The target is a bacterial DUF6265 domain-containing protein, or possibly one domain of it.

Target sequence: MIVLLSAVNACTESKIDNFSFLEGIWKVENKELYESWEKTDSVTLSGSGYKMVNGKKMIHEQLTLTFTDSSVIYAAQVMDQNEGKAIPFTLNSSEKDVISFENPKHDFPQKIQYNQVHADTLLVNVLGSDNKGFSLKLIRVHR

Starting nanobody, numbered sequentially along the chain: QVQLQESGGGLVQPGGSLRLSCAASGTSGVILLMGWYRQAPGKERELVASISIVDDANYAESVEGRFTISRDNVKNTLYLQMNSLKPEDTAMYYCRDMMYGSWGQGTQVTVSS

Here is the predicted structure of the unmutated complex.
Amino acid sequence: MIVLLSAVNACTESKIDNFSFLEGIWKVENKELYESWEKTDSVTLSGSGYKMVNGKKMIHEQLTLTFTDSSVIYAAQVMDQNEGKAIPFTLNSSEKDVISFENPKHDFPQKIQYNQVHADTLLVNVLGSDNKGFSLKLIRVHR
Amino acid sequence: QVQLQESGGGLVQPGGSLRLSCAASGTSGVILLMGWYRQAPGKERELVASISIVDDANYAESVEGRFTISRDNVKNTLYLQMNSLKPEDTAMYYCRDMMYGSWGQGTQVTVSS
């Protein structure tokens, strides 16, 4: 029983550990725009999108990754928009070349993709139904 | 709530040019993706062009090469330069914050001889 419980916990913790590269502070190349992530419990990464204005952090977006037995849910809650409701995106585990969070019923975006191209560099794709959209290049901020 | 106000529409002859502007206000955050949509009488709104905070632009096939989208992030203003206008470009043009769905009131563009 203990071994079985440890195996189940290890599988869940192994899945979140595959996303540990997100932890830290990331800056959009050439912009004072930031995205930060931290592990807040054994099944949750919590993040925020923010800008720096006169030395003050101004959060515009709250983010979570929630790990369950069957799925990974990326949720975005935008300050000042959508009455504060979070928009969920589900990991497409069949996609092997990029981490892709998808909500095909959403108007835009329908996909949010993370690709770590170097240890210090993320490419984030924000895509609509025709796979058109935009990309952000995020550079890790070393503390 | 983001407030969007379009301007710059008008009547123009075929082959002419217009420049639309959209002023955004009422936001403490960042507008990551903005776009211009248009709606001709009896038709659905369609995306004409979009531009990201890092100036990545996309265009509808029908306007590519003729229209140029741009933004001024200091003034928080979106622009659409429309050249070589055709009668089929006649529509009400709308500015949108595409990440969050906010719309402007629209500005009419009419292309006729």

All structures and effects on binding described here are computed predictions, not laboratory measurements.

## Trial 1: Asp56 to Glu

Changing the binder's Asp56 to Glu, in CDR2, leaves the modelled interaction about as strong as before. Asp56 only grazes target Phe134 and Ser135, while the longer Glu rests against Phe134 and hydrogen bonds to the Ser135 backbone. These extra contacts bring no clear benefit, so the starting sequence remains the working design.

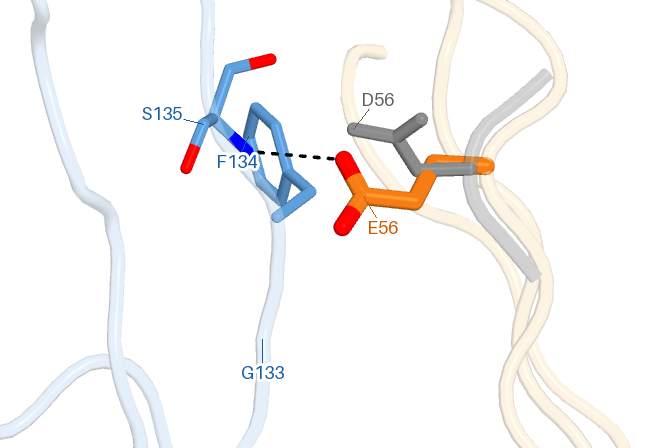
Asp56 to Glu beside target Gly133, Phe134 and Ser135, with the old side chain gray, the new one orange and target residues blue. Throughout, dashed lines are the polar contacts of just the one model drawn; only those that persist from model to model count as bonds in the text.

## Trial 2: Ser52 to Ile

Ser52 to Ile, also in CDR2, is expected to reduce affinity sharply. The small serine sits against target Phe134, and with Ile the binder has no reliable predicted placement. There may be too little room for a branched side chain. Ser52 stays.

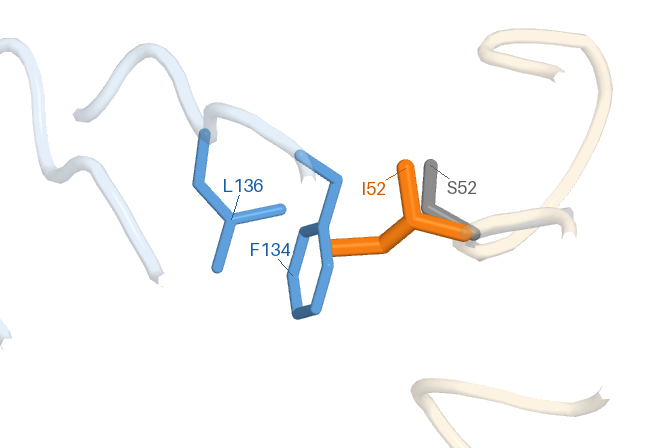
Ser52 to Ile, laid onto the earlier pose, near target Phe134 and Leu136.

## Trial 3: Asp97 to Asn

With Asp97 to Asn in CDR3, predicted affinity is essentially unchanged. The pose shifts, and this position goes from brushing target Gln81 to brushing Glu61. Binder Tyr37 gains a hydrogen bond to target Asp107, but binder Met99 loses its packing with Phe108 and Val126. Such gains and losses may cancel, and the edit is not kept.

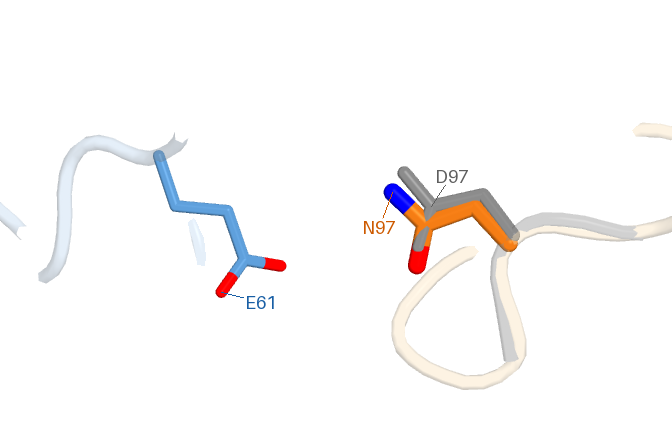
Asp97 to Asn near target Glu61, with the old binder laid onto the new pose.

## Trial 4: Asp56 to Leu

The modelled interaction gets much weaker when Asp56 changes to Leu, and no dependable pose emerges. Asp's faint contacts with target Phe134 and Ser135 do not explain so large a drop. Since Glu is tolerated, the position may need a polar or acidic group. Asp56 is retained.

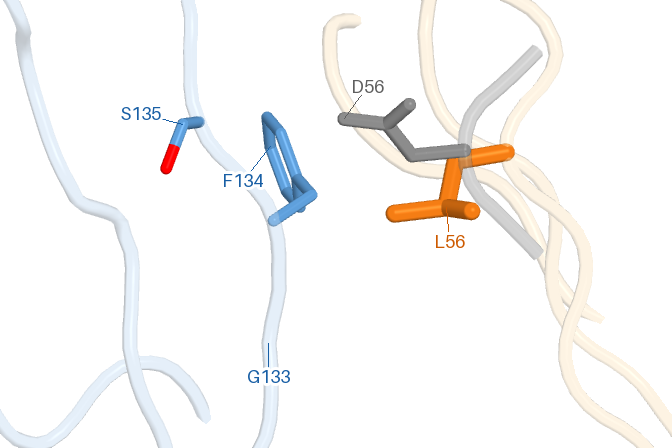
Asp56 to Leu near target Gly133, Phe134 and Ser135.

## Trial 5: Ile53 to Asp and Tyr100 to Arg

Together, Ile53 to Asp in CDR2 and Tyr100 to Arg in CDR3 are expected to reduce affinity greatly. In the working design, Ile53 lies against target Leu33 and makes a backbone hydrogen bond with Lys31, while Tyr100 lies against Val78 and Gln81. The variant cannot be placed with confidence. Putting a charge beside the target's leucine could be costly, but this trial cannot separate the edits. Both are dropped.

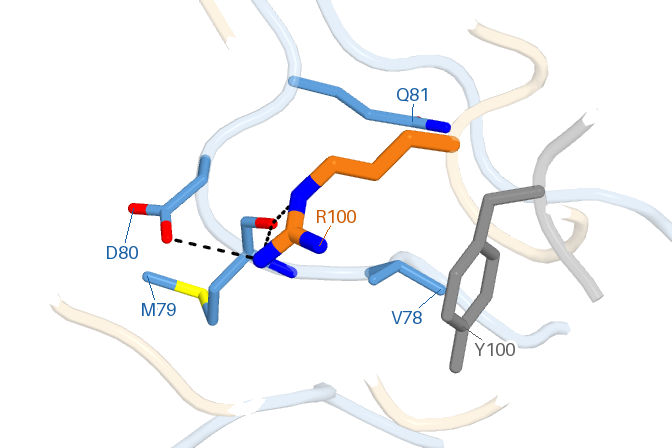
Tyr100 to Arg near target Val78, Met79, Asp80 and Gln81.

## Trial 6: Val30 to Ile

Val30 to Ile, in CDR1, makes no real difference to the modelled interaction. Both side chains nestle against target Leu33, Lys51 and His60, so the extra carbon finds no new partner. The working design keeps Val.

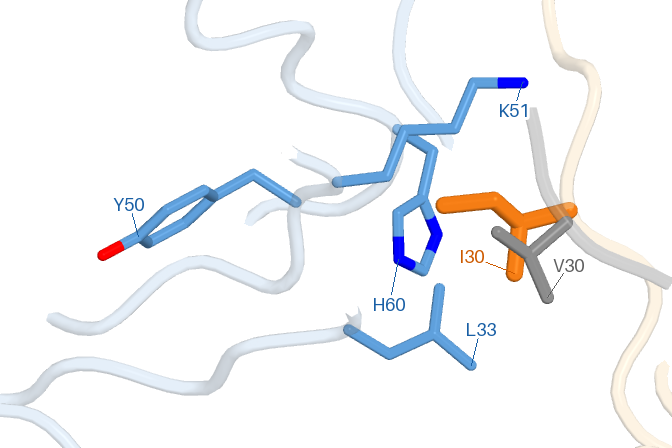
Val30 to Ile among target Leu33, Tyr50, Lys51 and His60.

## Trial 7: Leu32 to Tyr

The modelled interaction gets stronger with Leu32 to Tyr in CDR1. Leucine reaches only target Phe134. Tyrosine keeps that contact, adds packing with His60 and Leu136, and hydrogen bonds to His60. A ring tipped with a hydroxyl seems well suited to a patch that mixes hydrophobic side chains with a polar one. Tyr32 joins the working design.

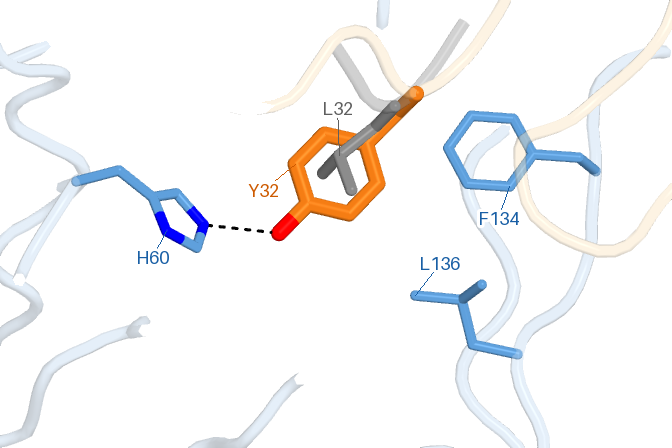
Leu32 to Tyr with target His60, Phe134 and Leu136.

## Trial 8: Tyr100 to Arg

Made alone, Tyr100 to Arg is expected to enhance affinity. Tyrosine lies against target Val78 and Gln81, whereas arginine keeps the Gln81 contact and forms a salt bridge with Asp80. A long, positive side chain plausibly suits this acidic loop, and Arg100 is carried forward. This points to Asp53 as the likelier problem in trial 5, although that variant also lacked Tyr32.

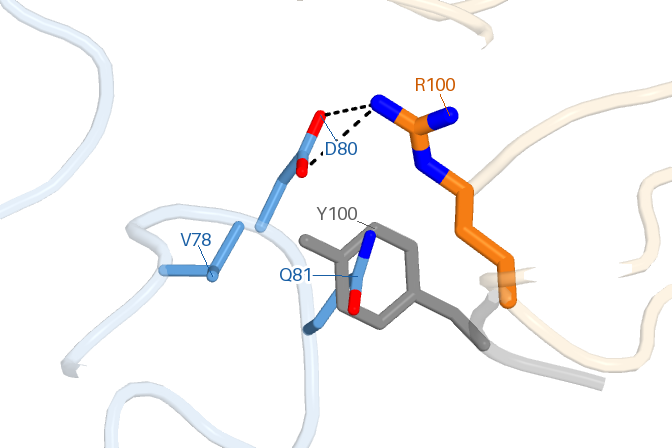
Tyr100 to Arg with target Val78, Asp80 and Gln81.

## Trial 9: Ser28 to Gly and Tyr32 to Leu

Pairing Ser28 to Gly with Tyr32 to Leu, both in CDR1, makes the modelled interaction far weaker. Ser28 has a backbone hydrogen bond with target Lys51, while Gly makes no lasting contact. Leu32 merely skims Phe134, giving up tyrosine's hydrogen bond to His60 and its packing with Leu136. Trial 7 suggests that losing Tyr accounts for part of the drop, but glycine's share is unknown. Neither edit is kept.

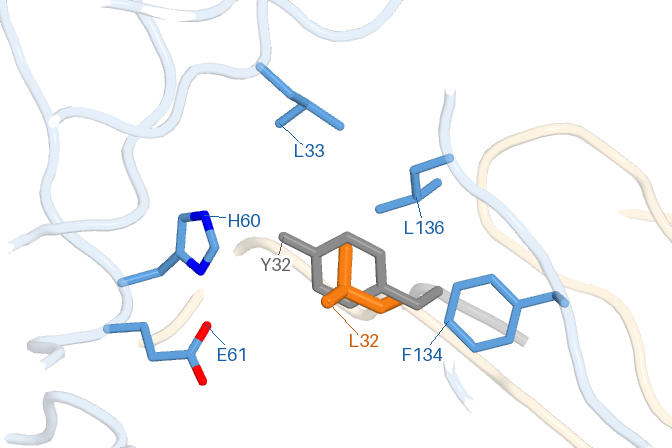
Tyr32 to Leu near target Leu33, His60, Glu61, Phe134 and Leu136.

## Trial 10: Ile53 to Phe

A large reduction in affinity is predicted for Ile53 to Phe. The ring settles against target Lys31 and Leu33, but the backbone hydrogen bond that Ile53 makes with Lys31 disappears. The bulkier side chain may push CDR2 out of position, so hydrophobicity alone seems insufficient here. Ile53 remains.

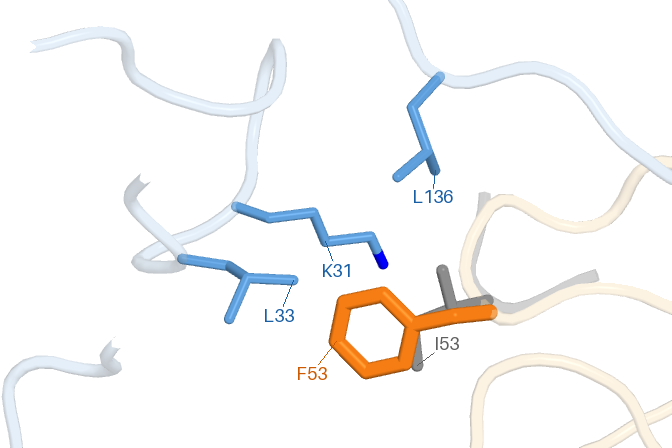
Ile53 to Phe beside target Lys31, Leu33 and Leu136.

## Trial 11: Tyr32 to Gln

Tyr32 to Gln weakens the modelled interaction severely, leaving no trustworthy pose. Glutamine could in principle hydrogen bond to target His60, but it lacks the broad ring that tyrosine lays against Phe134 and Leu136. Considering Leu as well, the position appears to favor aromatic bulk and a polar tip together. Tyr32 is retained.

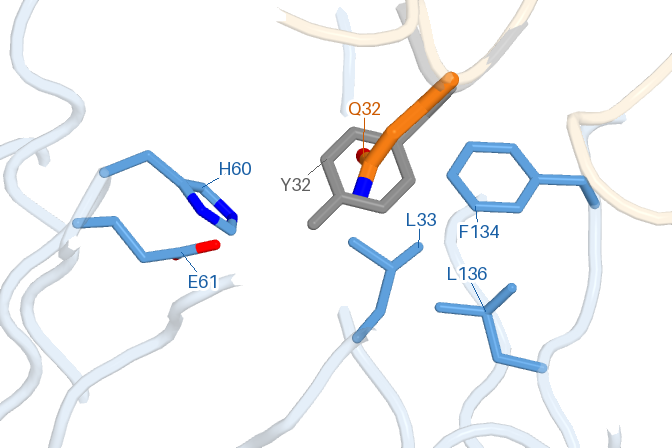
Tyr32 to Gln, laid onto the earlier pose, near target Leu33, His60, Glu61, Phe134 and Leu136.

## Trial 12: Asp56 to Tyr

Asp56 to Tyr is expected to reduce affinity by a wide margin. Asp is in slight contact with target Ser135, and Tyr finds no stable partner, a difference too small to explain the result. With Glu tolerated and both Leu and Tyr poor, a carboxylate may matter here, perhaps for overall charge or loop shape. The edit is discarded.

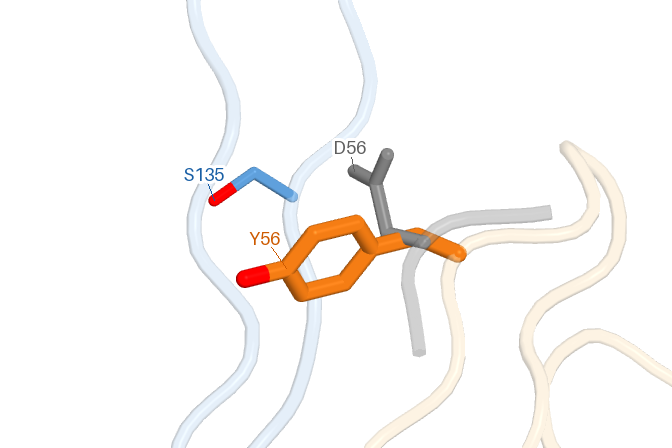
Asp56 to Tyr near target Ser135.

## Trial 13: Val30 to Pro and Leu33 to Tyr

Two edits in the binder's CDR1, Val30 to Pro and Leu33 to Tyr, together strengthen the modelled interaction. Pro30 keeps valine's contacts with the target's Leu33 and His60, and may stiffen the loop. Binder Tyr33 keeps leucine's contacts with target Phe108 and Phe134 and extends to Gly133, whose lack of a side chain could let a ring lie close. Either edit could be responsible, and both enter the working design.

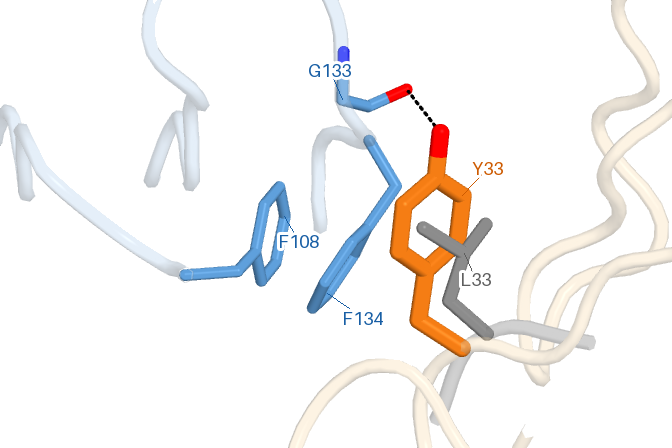
Binder Leu33 to Tyr with target Phe108, Gly133 and Phe134.

## Trial 14: Gly29 to Leu, Met34 to Leu and Asp55 to Gly

Gly29 to Leu and Met34 to Leu in CDR1, combined with Asp55 to Gly in CDR2, are expected to enhance affinity. Gly29 only brushes target Lys51 and His60, whereas Leu29 fits against His60, Met79 and Asp80. Binder positions 34 and 55 have no persistent target contact before or after.

Elsewhere, binder Tyr32 packs more closely with target His60, Asn58 hydrogen bonds to the target's Gly133 backbone, and Met98 meets Phe108, while Arg100 loses its salt bridge with Asp80. Leu29 offers the most direct explanation, but the other edits could act through the binder's shape. All three are carried forward.

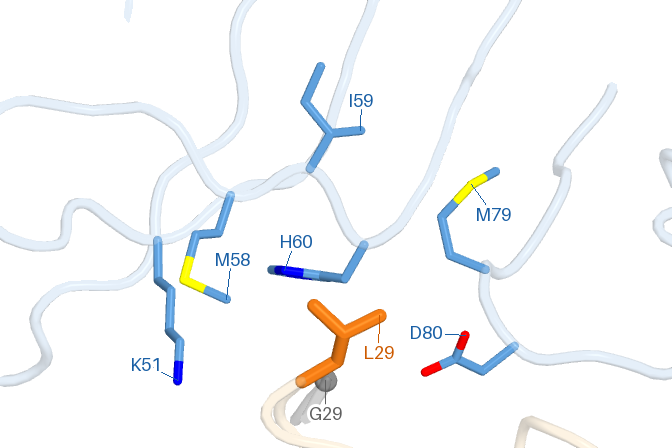
Gly29 to Leu among target Lys51, Met58, Ile59, His60, Met79 and Asp80.

## Trial 15: Met98 to Gln

The modelled interaction gets much weaker with Met98 to Gln in CDR3. Methionine rests against target Phe108, which the similarly sized but polar glutamine hardly reaches. Binder Asn58 loses its hydrogen bond to Gly133, and Arg100 regains the Asp80 salt bridge but loses its contacts with target Val78 and the Met79 backbone. A hydrophobic side chain beside Phe108 may help seat the wider interface. Met98 stays.

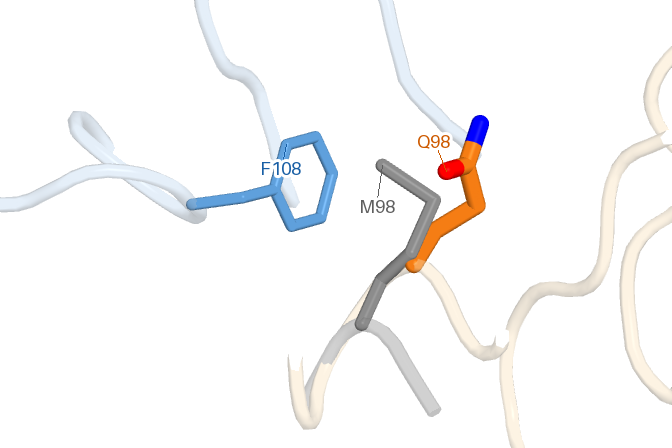
Met98 to Gln beside target Phe108.

## The final design

The best design overall comes from trial 14. It carries Leu29, Pro30, Tyr32, Tyr33, Leu34, Gly55 and Arg100, has a confidently modelled interface, and is predicted to bind far more strongly than the starting nanobody.

Final sequence: QVQLQESGGGLVQPGGSLRLSCAASGTSLPIYYLGWYRQAPGKERELVASISIVGDANYAESVEGRFTISRDNVKNTLYLQMNSLKPEDTAMYYCRDMMRGSWGQGTQVTVSS

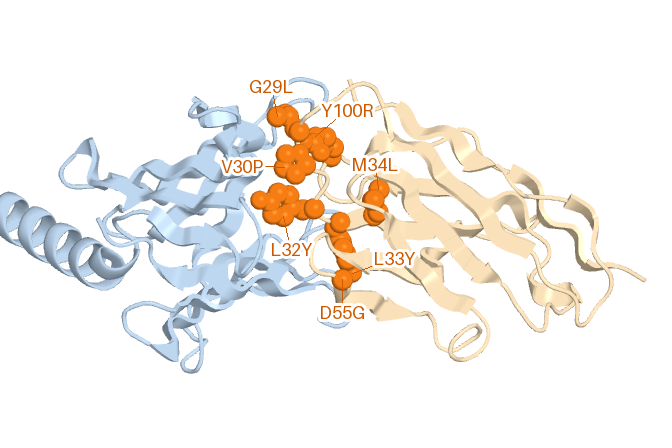
The whole final complex, with the target pale blue, the binder pale orange and side chains that differ from the start shown as orange spheres.

## What this target wants from a binder

The predictions favor aromatic and hydrophobic side chains around the target's Phe108, Phe134 and Leu136. Binder Tyr32 has the clearest support, spanning Phe134 and Leu136 while hydrogen bonding to His60. Tyr33, Met98 and Met99 gather around Phe108, and Tyr33 also hydrogen bonds to the Gly133 backbone. Binder Leu29 and Pro30 cover His60, although each was tested only alongside other edits.

Around this core, the predictions favor a small residue at binder position 52, Ile at 53 against target Leu33, and an acid at 56 beside Ser135. Arg is preferred to Tyr at 100, by the target's Val78 to Gln81 stretch, though its salt bridge is absent from the final model. Binder Arg96 pairs with target Asp107 in both the starting and final models, but no trial tests it.

The predictions argue against Ile at binder position 52, Phe and probably Asp at 53, Leu or Tyr at 56, and Gln at 32 or 98. They favor side chains that match the local space and polarity, since an added contact can come with unchanged or even much weaker predicted binding.